Scientist: The target is the putative acetyl esterase YjcH from an unclassified Geomicrobium: MFSPYVDDTLLSLVANSDDLHRFTVYHTLGNKENEVKATDGRILDFVTMNEQLHAALDGTLKHYQYKVIEAGNHTWFTWAPELPHALDYHWS

The starting design is an 88-residue minibinder: NNNSTFSFGITLDPVTGDLVVTLLEVEPDGDRIHLFTVQLNAGDPDVDDQVDELIDQILKKAKKSKKKGKALRKAAKELKKALKDFLQ

Here is the predicted structure of the unmutated complex.
Amino acid sequence: MFSPYVDDTLLSLVANSDDLHRFTVYHTLGNKENEVKATDGRILDFVTMNEQLHAALDGTLKHYQYKVIEAGNHTWFTWAPELPHALDYHWS
Amino acid sequence: NNNSTFSFGITLDPVTGDLVVTLLEVEPDGDRIHLFTVQLNAGDPDVDDQVDELIDQILKKAKKSKKKGKALRKAAKELKKALKDFLQ
Repeated sequence: MFSPYVDDTLLSLVANSDDLHRFTVYHTLGNKENEVKATDGRILDFVTMNEQLHAALDGTLKHYQYKVIEAGNHTWFTWAPELPHALDYHWS
Repeated sequence: NNNSTFSFGITLDPVTGDLVVTLLEVEPDGDRIHLFTVQLNAGDPDVDDQVDELIDQILKKAKKSKKKGKALRKAAKELKKALKDFLQ
């Protein structure tokens, strides 16, 4: 998961799921993603929303790695270098 | 001989306007690997190159896995076609 949009619906789904212990997830967030513009002009704090997701997932998954990317923003340029790391995490 | 299966999803997030691309692996024992969820923006002039880069990274790792390589290459090709069709 690379900087996903997180809302209360997703957090509730995570909290109520009994199947998460079967999942392995590599999760990243860029620390500059605190001012992401939505389509309606709102400014979204992806840092806070992904910290909430991290707290909800931690200790519930089979394997979980969470990484904050220094100077990472909400762009492909942040996520592309992490894609091979995610695949190596899963298939090593 | 049971092998992993692979599935993908493509959805449009109306809040961000991003195309959300997910690849999931299900192992023979039922364990699940969320390989990635990544966002692409159809309005980005580089989006076609980003799709190609995504697929190339998947195929590169598929070459290293004798057990998973065939099924993963098939899923990657289907995902590439689906993304290219979605972006037309």

How does it sit?

Colleague: Its third strand makes backbone hydrogen bonds with target Phe2 and Thr24, while that strand and its first helix cover target Trp76, Leu83, Leu87 and Trp91. These complexes are models, and every binding outcome is a prediction drawn from them. Each variant is compared with the parent, the best design so far.

Scientist: Binder Leu54 rests on target Leu83, and Leu72 on target Trp91. Does p.Leu54Pro with p.Leu72Ile make a better binder?

Colleague: No, a poorer one is predicted. Both contacts survive and Pro54 also reaches target Trp76, but proline may disturb the first helix.

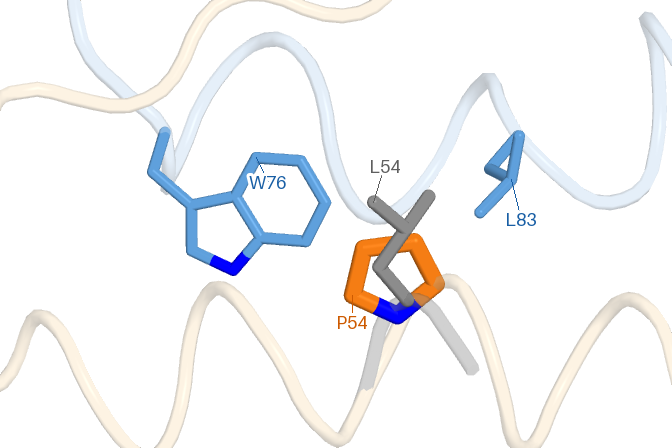
Binder p.Leu54Pro beside target Trp76 and Leu83, with the old side chain gray, the new one orange and target residues blue. Here and below, any dashes link polar atoms that lie close in one sampled model; the description keeps to bonds found in a majority of the models.

Scientist: Binder Pro14 hydrogen-bonds through its backbone to target Thr39. Arg32 pairs with the backbone of target Arg22 and Thr24 and touches Phe23. How do p.Pro14Glu and p.Arg32Tyr alter the interaction?

Colleague: The modelled interaction is about unaltered, so the parent stays. Those contacts persist, and mostly involve backbone, which may explain the tolerance. Removing the like charge near target Arg22 brings no evident benefit.

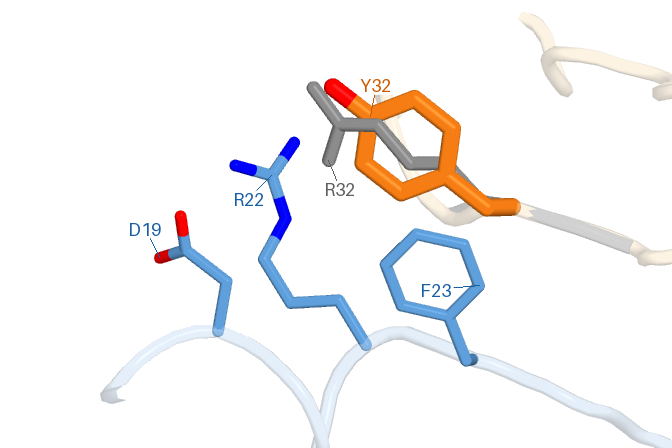
Binder p.Arg32Tyr with target Asp19, Arg22 and Phe23.

Scientist: Binder Leu35, in the third strand, lies against target Leu87, His90 and Trp91. Is p.Leu35Ile likely to gain or lose affinity?

Colleague: It is predicted to gain, and becomes the parent. Ile35 contacts target Phe23 and makes backbone hydrogen bonds with Thr24 and His90, while binder Phe6, Leu23 and Glu25 pack around target Trp91. Beta-branched isoleucine suits strands and seems to favor a shifted pairing.

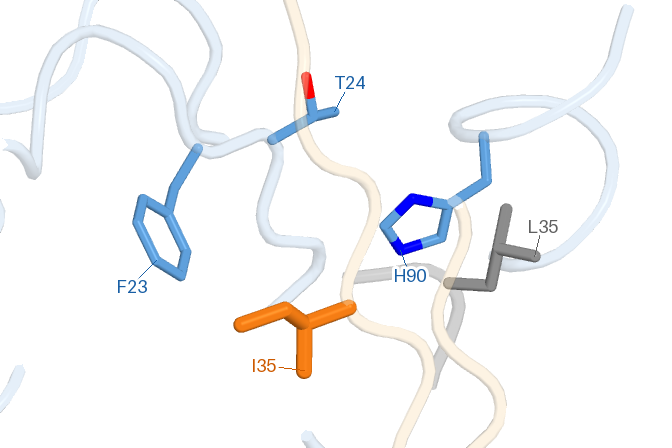
Binder p.Leu35Ile with target Phe23, Thr24 and His90, the old binder overlaid on the new pose.

Scientist: Binder Phe36 now touches target Phe2, Leu83, Ala86, Leu87, His90 and Trp91, and Leu54 still meets target Leu83. What happens with p.Phe36Met and p.Leu54Ile?

Colleague: Predicted binding decreases. Ile54 adds target Trp76, but Met36 loses target Phe2, and binder Glu53 loses its hydrogen bond to Trp76. A flexible chain may fill this pocket less well than a ring, though either substitution could be responsible.

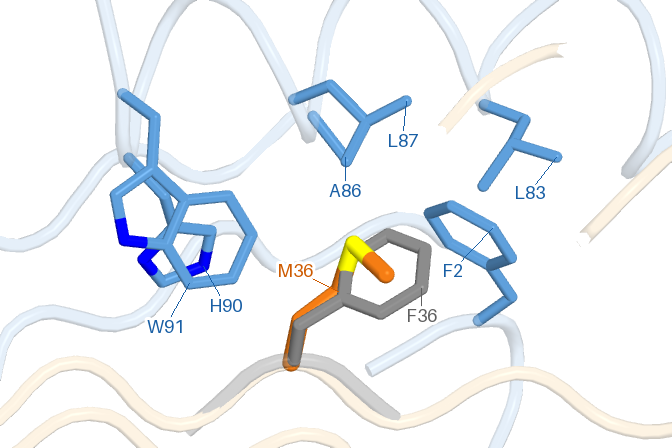
Binder p.Phe36Met among target Phe2, Leu83, Ala86, Leu87, His90 and Trp91.

Scientist: In the binder's first helix, Glu53 hydrogen-bonds to target Trp76 and Gln57 leans on target Leu83. Tighter or looser after p.Glu53Tyr and p.Gln57Glu?

Colleague: Neither, by prediction, so the parent stands. Tyr53 gives up the hydrogen bond but covers target Trp76, Ala80 and Leu83, while Glu57 only grazes target Pro84 and Leu87. Gains and losses may cancel.

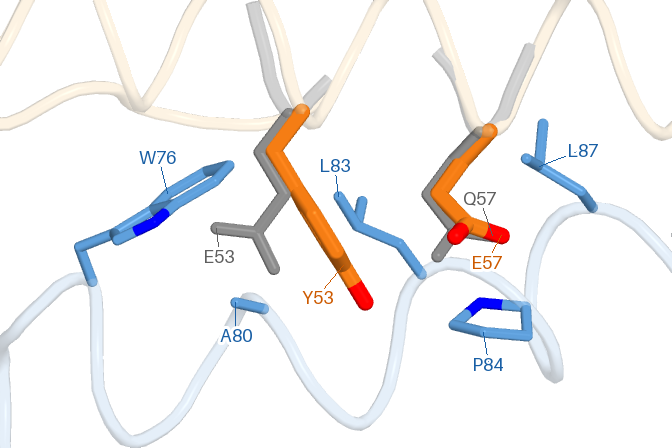
Binder p.Glu53Tyr and p.Gln57Glu with target Trp76, Ala80, Leu83, Pro84 and Leu87.

Scientist: Binder Thr37 touches target Met1 and pairs with its backbone, and Gln50 sits against target Trp76. Your verdict on p.Thr37Ser with p.Gln50Asn?

Colleague: Tighter in the model, and both carry forward. Ser37 keeps the same contacts, while Asn50 adds a hydrogen bond to target Trp76, which binder Leu54 now also touches. The shorter amide may fit that ring better, but its effect isn't isolated.

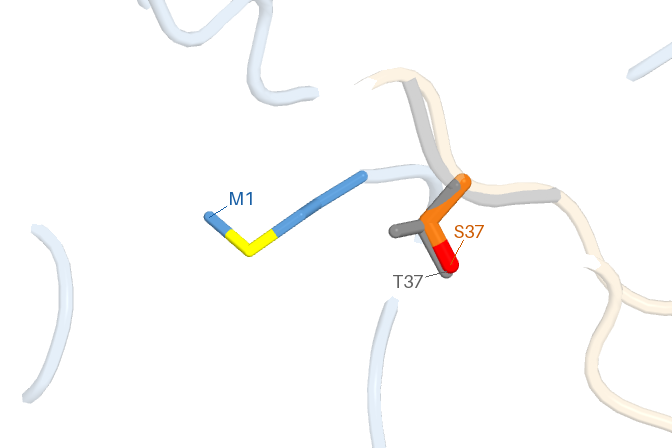
Binder p.Thr37Ser beside target Met1.

Scientist: Binder Gln57 touches target Leu83, whereas Ser65, in a loop, has no consistent partner. Do p.Gln57Thr and p.Ser65Asn make a better binder?

Colleague: Yes, they are predicted to, giving a new parent. Thr57 nestles against target Leu83, Pro84 and Leu87, and Asn65 hydrogen-bonds to the backbone of target Trp91. Either could outweigh Ser37 losing target Met1.

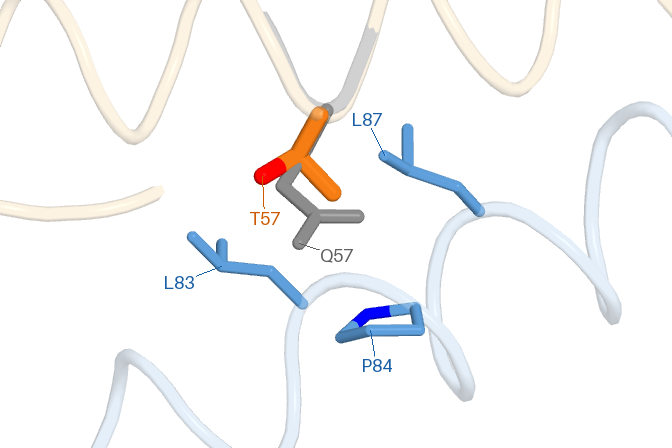
Binder p.Gln57Thr with target Leu83, Pro84 and Leu87.

Scientist: Binder Ile35 holds target Phe23, Thr24 and His90. Lys61 lies along target Leu87 and Trp91 and forms a salt bridge with Asp88. How do p.Ile35Leu and p.Lys61Ile alter the interaction?

Colleague: The predicted interaction is diminished. Leu35 returns to target Leu87, His90 and Trp91, giving up Phe23 and Thr24. Ile61 keeps the greasy contacts but cannot form the salt bridge. Both losses plausibly matter.

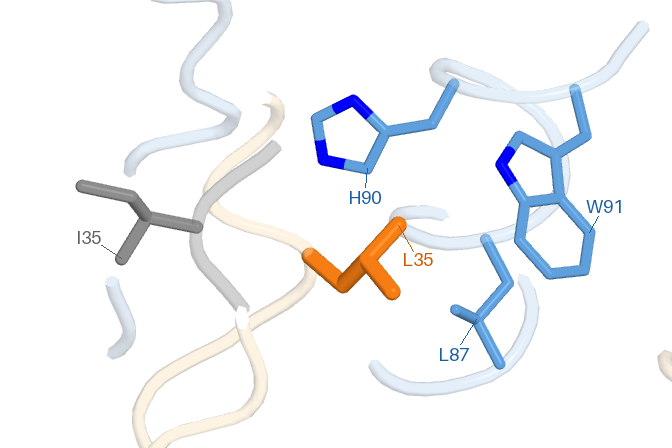
Binder p.Ile35Leu with target Leu87, His90 and Trp91, the old binder overlaid on the new pose.

Scientist: Binder Ile33 pairs with the backbone of target Arg22 and Thr24 and touches Phe23. Would p.Ile33Val gain or lose affinity?

Colleague: Likely neither; predicted affinity holds, and Ile33 stays. Val33 moves to target Thr24 and His90. Some packing on target Trp91 goes, perhaps offset by salt bridges from binder Asp31 to target Arg22 and Lys62.

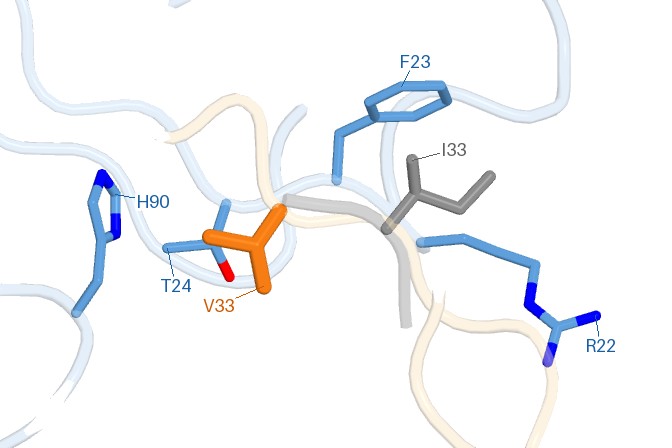
Binder p.Ile33Val with target Arg22, Phe23, Thr24 and His90.

Scientist: Binder Leu23, in the second strand, meets the side chain of target Trp91, and Asn65 bonds to its backbone. What happens if I introduce p.Leu23Arg and p.Asn65Asp?

Colleague: Predicted binding decreases sharply, and the model finds no reliable placement for the binder. That leaves no contacts to interpret, though both substitutions put charge beside the same tryptophan.

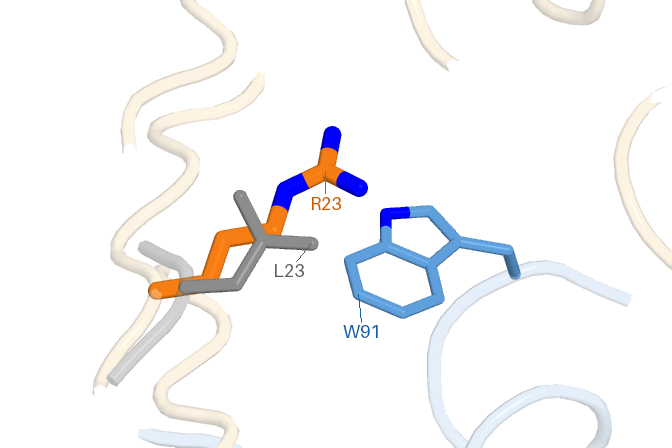
Binder p.Leu23Arg near target Trp91.

Scientist: And p.Leu23Lys alone, replacing that leucine against target Trp91: tighter or looser?

Colleague: Far looser, as predicted, again with no trustworthy arrangement. One positive charge here is enough. Position 23 probably needs a hydrophobic side chain, for the interface or for the binder's own fold.

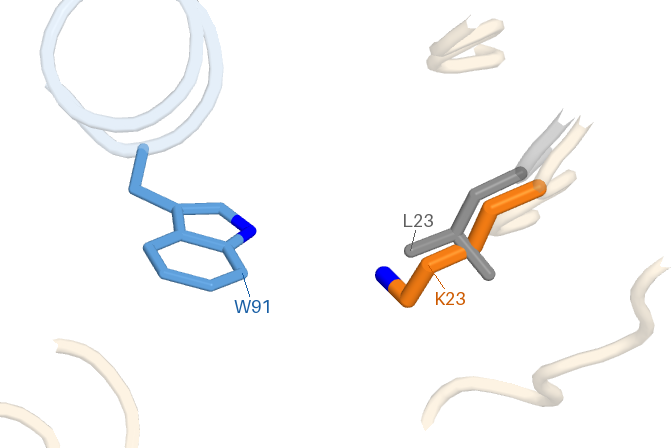
Binder p.Leu23Lys near target Trp91.

Scientist: Binder Lys68, in the second helix, just brushes target Trp91. Your verdict on p.Lys68Glu?

Colleague: Looser, according to the prediction. Glu68 is equally peripheral, and binder Val38 loses target Trp76. The contacts don't really explain it; negative charge may be unwelcome on the side facing target Asp88.

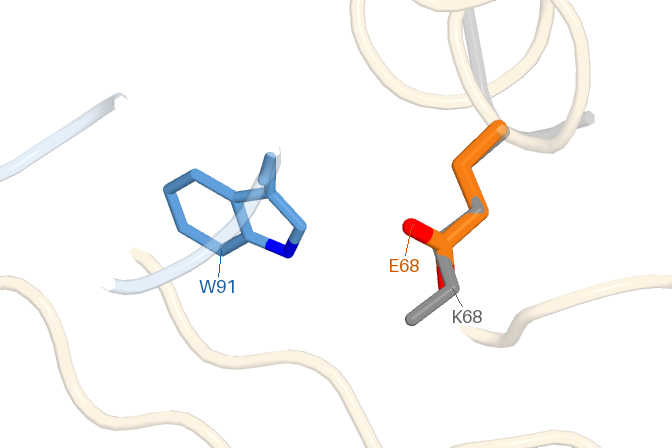
Binder p.Lys68Glu near target Trp91.

Scientist: Binder Glu53 bonds to and lies against target Trp76, and Ile58 touches target Leu87. Is the version with p.Glu53Asn and p.Ile58Gly a better binder?

Colleague: No, it is expected to be poorer. Asn53 keeps the packing without the hydrogen bond, and Gly58 hardly reaches target Leu87. Glycine probably leaves a gap and loosens the helix, though the substitutions can't be separated.

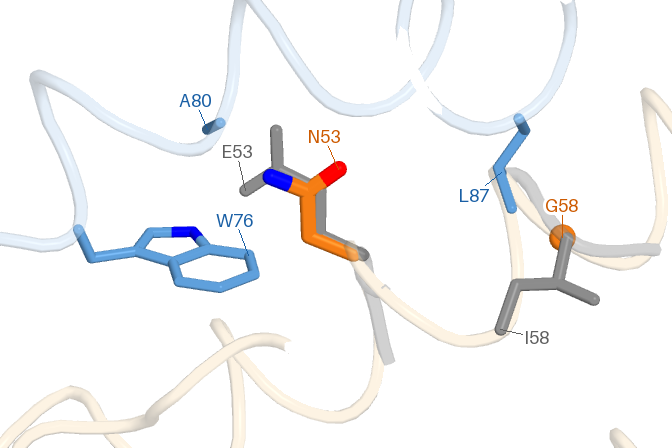
Binder p.Glu53Asn and p.Ile58Gly with target Trp76, Ala80 and Leu87.

Scientist: Binder Lys61 spans target Leu87 and Trp91 and pairs with Asp88. How does p.Lys61Glu alter the interaction?

Colleague: It is greatly diminished in the model. Glu61 touches target Pro84 and Leu87 but leaves Trp91, as do binder Leu23 and Glu25. The salt bridge becomes two neighboring negative charges, and their repulsion probably unsettles this patch.

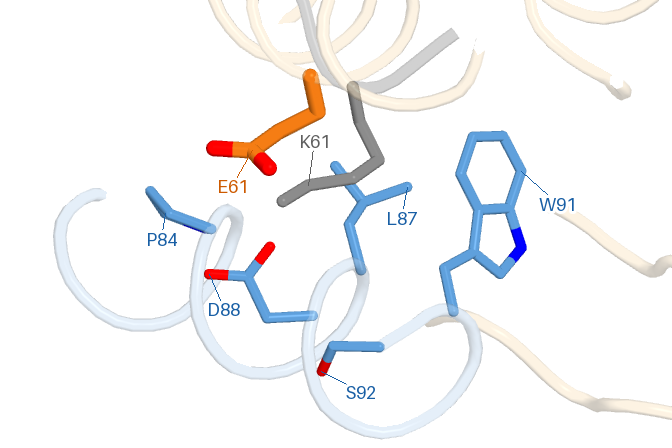
Binder p.Lys61Glu with target Pro84, Leu87, Asp88, Trp91 and Ser92.

Scientist: Binder Glu25 hydrogen-bonds to and presses on target Trp91, and Arg32 now touches target His63. Do p.Glu25Leu and p.Arg32Trp gain or lose affinity?

Colleague: A large loss is predicted. Leu25 scarcely meets target Trp91, and Trp32 takes over the backbone pairing with target Arg22 from binder Ile33. The missing hydrogen bond and the shifted strand are both suspects.

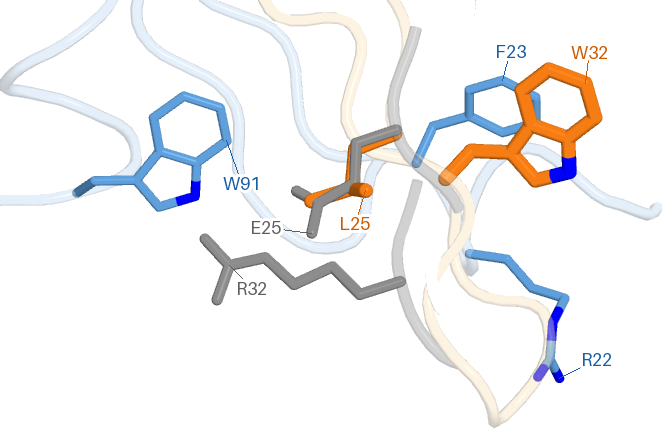
Binder p.Glu25Leu and p.Arg32Trp with target Arg22, Phe23 and Trp91, the old binder overlaid on the new pose.

Scientist: With binder Glu25 on target Trp91, and Ile35 on target Phe23, Thr24 and His90, what happens after p.Glu25Asp and p.Ile35Leu?

Colleague: Predicted binding decreases steeply. Asp25 keeps the charge but seems too short for the hydrogen bond. Leu35 touches only target His90, and binder Thr57 and Ile58 lose target Leu87. Since isoleucine alone improved on leucine earlier, position 25 needn't bear all the blame.

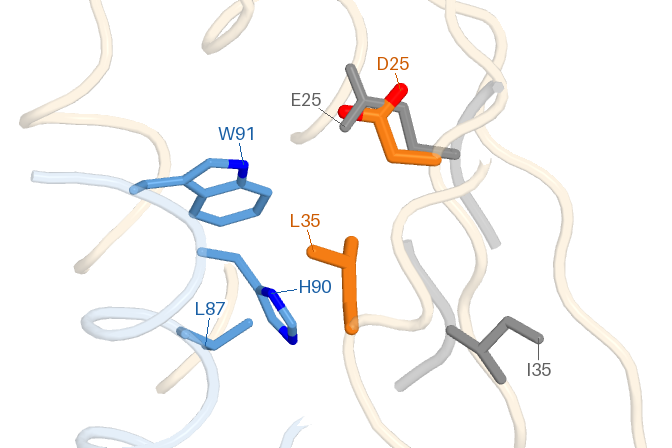
Binder p.Glu25Asp and p.Ile35Leu with target Leu87, His90 and Trp91, the old binder overlaid on the new pose.

Scientist: Binder Ile58 rests on target Leu87, and Asn65 bonds to the backbone of target Trp91. Tighter or looser after p.Ile58Phe and p.Asn65Arg?

Colleague: Looser, the model suggests. Both contacts remain, and Arg65 even adds a salt bridge to target Asp88 and packing on Trp91. However, binder Phe6 and Leu23 lose that tryptophan, so the bulkier side chains may displace existing packing.

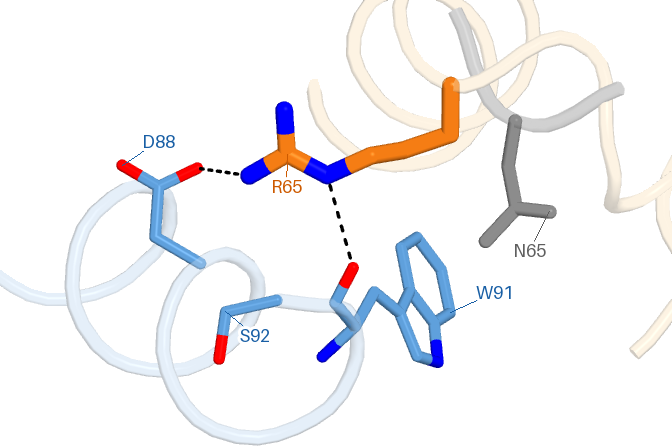
Binder p.Asn65Arg with target Asp88, Trp91 and Ser92.

Scientist: Binder Phe36 fills the pocket of target Phe2, Leu83, Ala86, Leu87, His90 and Trp91, and Glu53 bonds to target Trp76. Your verdict on p.Phe36Leu with p.Glu53Arg?

Colleague: Predicted to be looser. Leu36 retains only target Leu83 and Trp91, and Arg53 lies on target Trp76 and Ala80 without the hydrogen bond. As with methionine, losing the ring is a plausible cause, though not an isolated one.

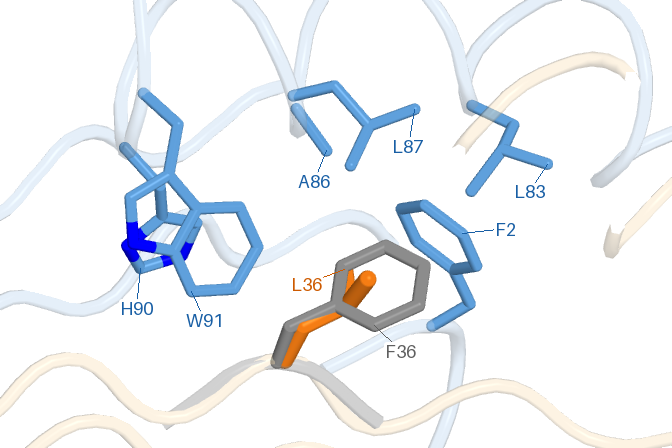
Binder p.Phe36Leu among target Phe2, Leu83, Ala86, Leu87, His90 and Trp91.

Scientist: Which design comes out best?

Colleague: The one carrying p.Leu35Ile, p.Thr37Ser, p.Gln50Asn, p.Gln57Thr and p.Ser65Asn. It is predicted to bind far better than the start, with a confidently modelled interface.

Its sequence is: NNNSTFSFGITLDPVTGDLVVTLLEVEPDGDRIHIFSVQLNAGDPDVDDNVDELIDTILKKAKKNKKKGKALRKAAKELKKALKDFLQ

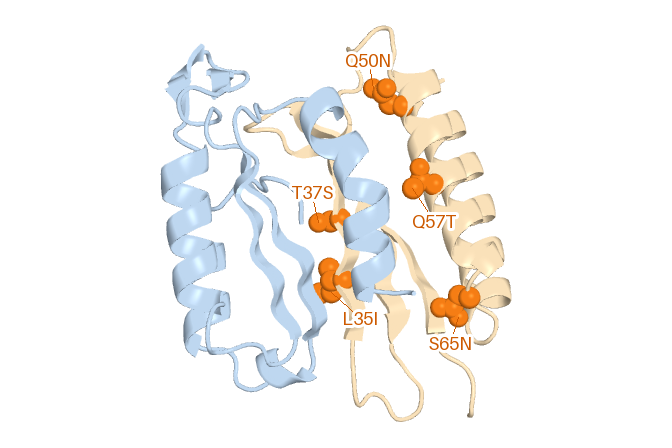
The final complex, with the target pale blue, the binder pale orange and side chains that differ from the start as orange spheres.

Scientist: So what does this target want from a binder?

Colleague: The predictions favor a strand that pairs with target Arg22 and Thr24, with isoleucine at binder position 35 and probably an aromatic ring at 36. They favor enclosing target Trp91 with a hydrophobic residue at 23 and hydrogen bonds from Glu25 and Asn65, while Lys61 pairs with target Asp88. Along the binder's first helix, Asn50 and Glu53 suit target Trp76, and compact Thr57 and aliphatic Leu54 and Ile58 suit target Leu83 and Leu87, although that evidence comes from paired substitutions.

The clearest things to avoid are positive charge at binder position 23 and negative charge at 61 or, less severely, 68. Proline or glycine in the first helix also looks unfavorable, as does adding bulk that costs packing around target Trp91.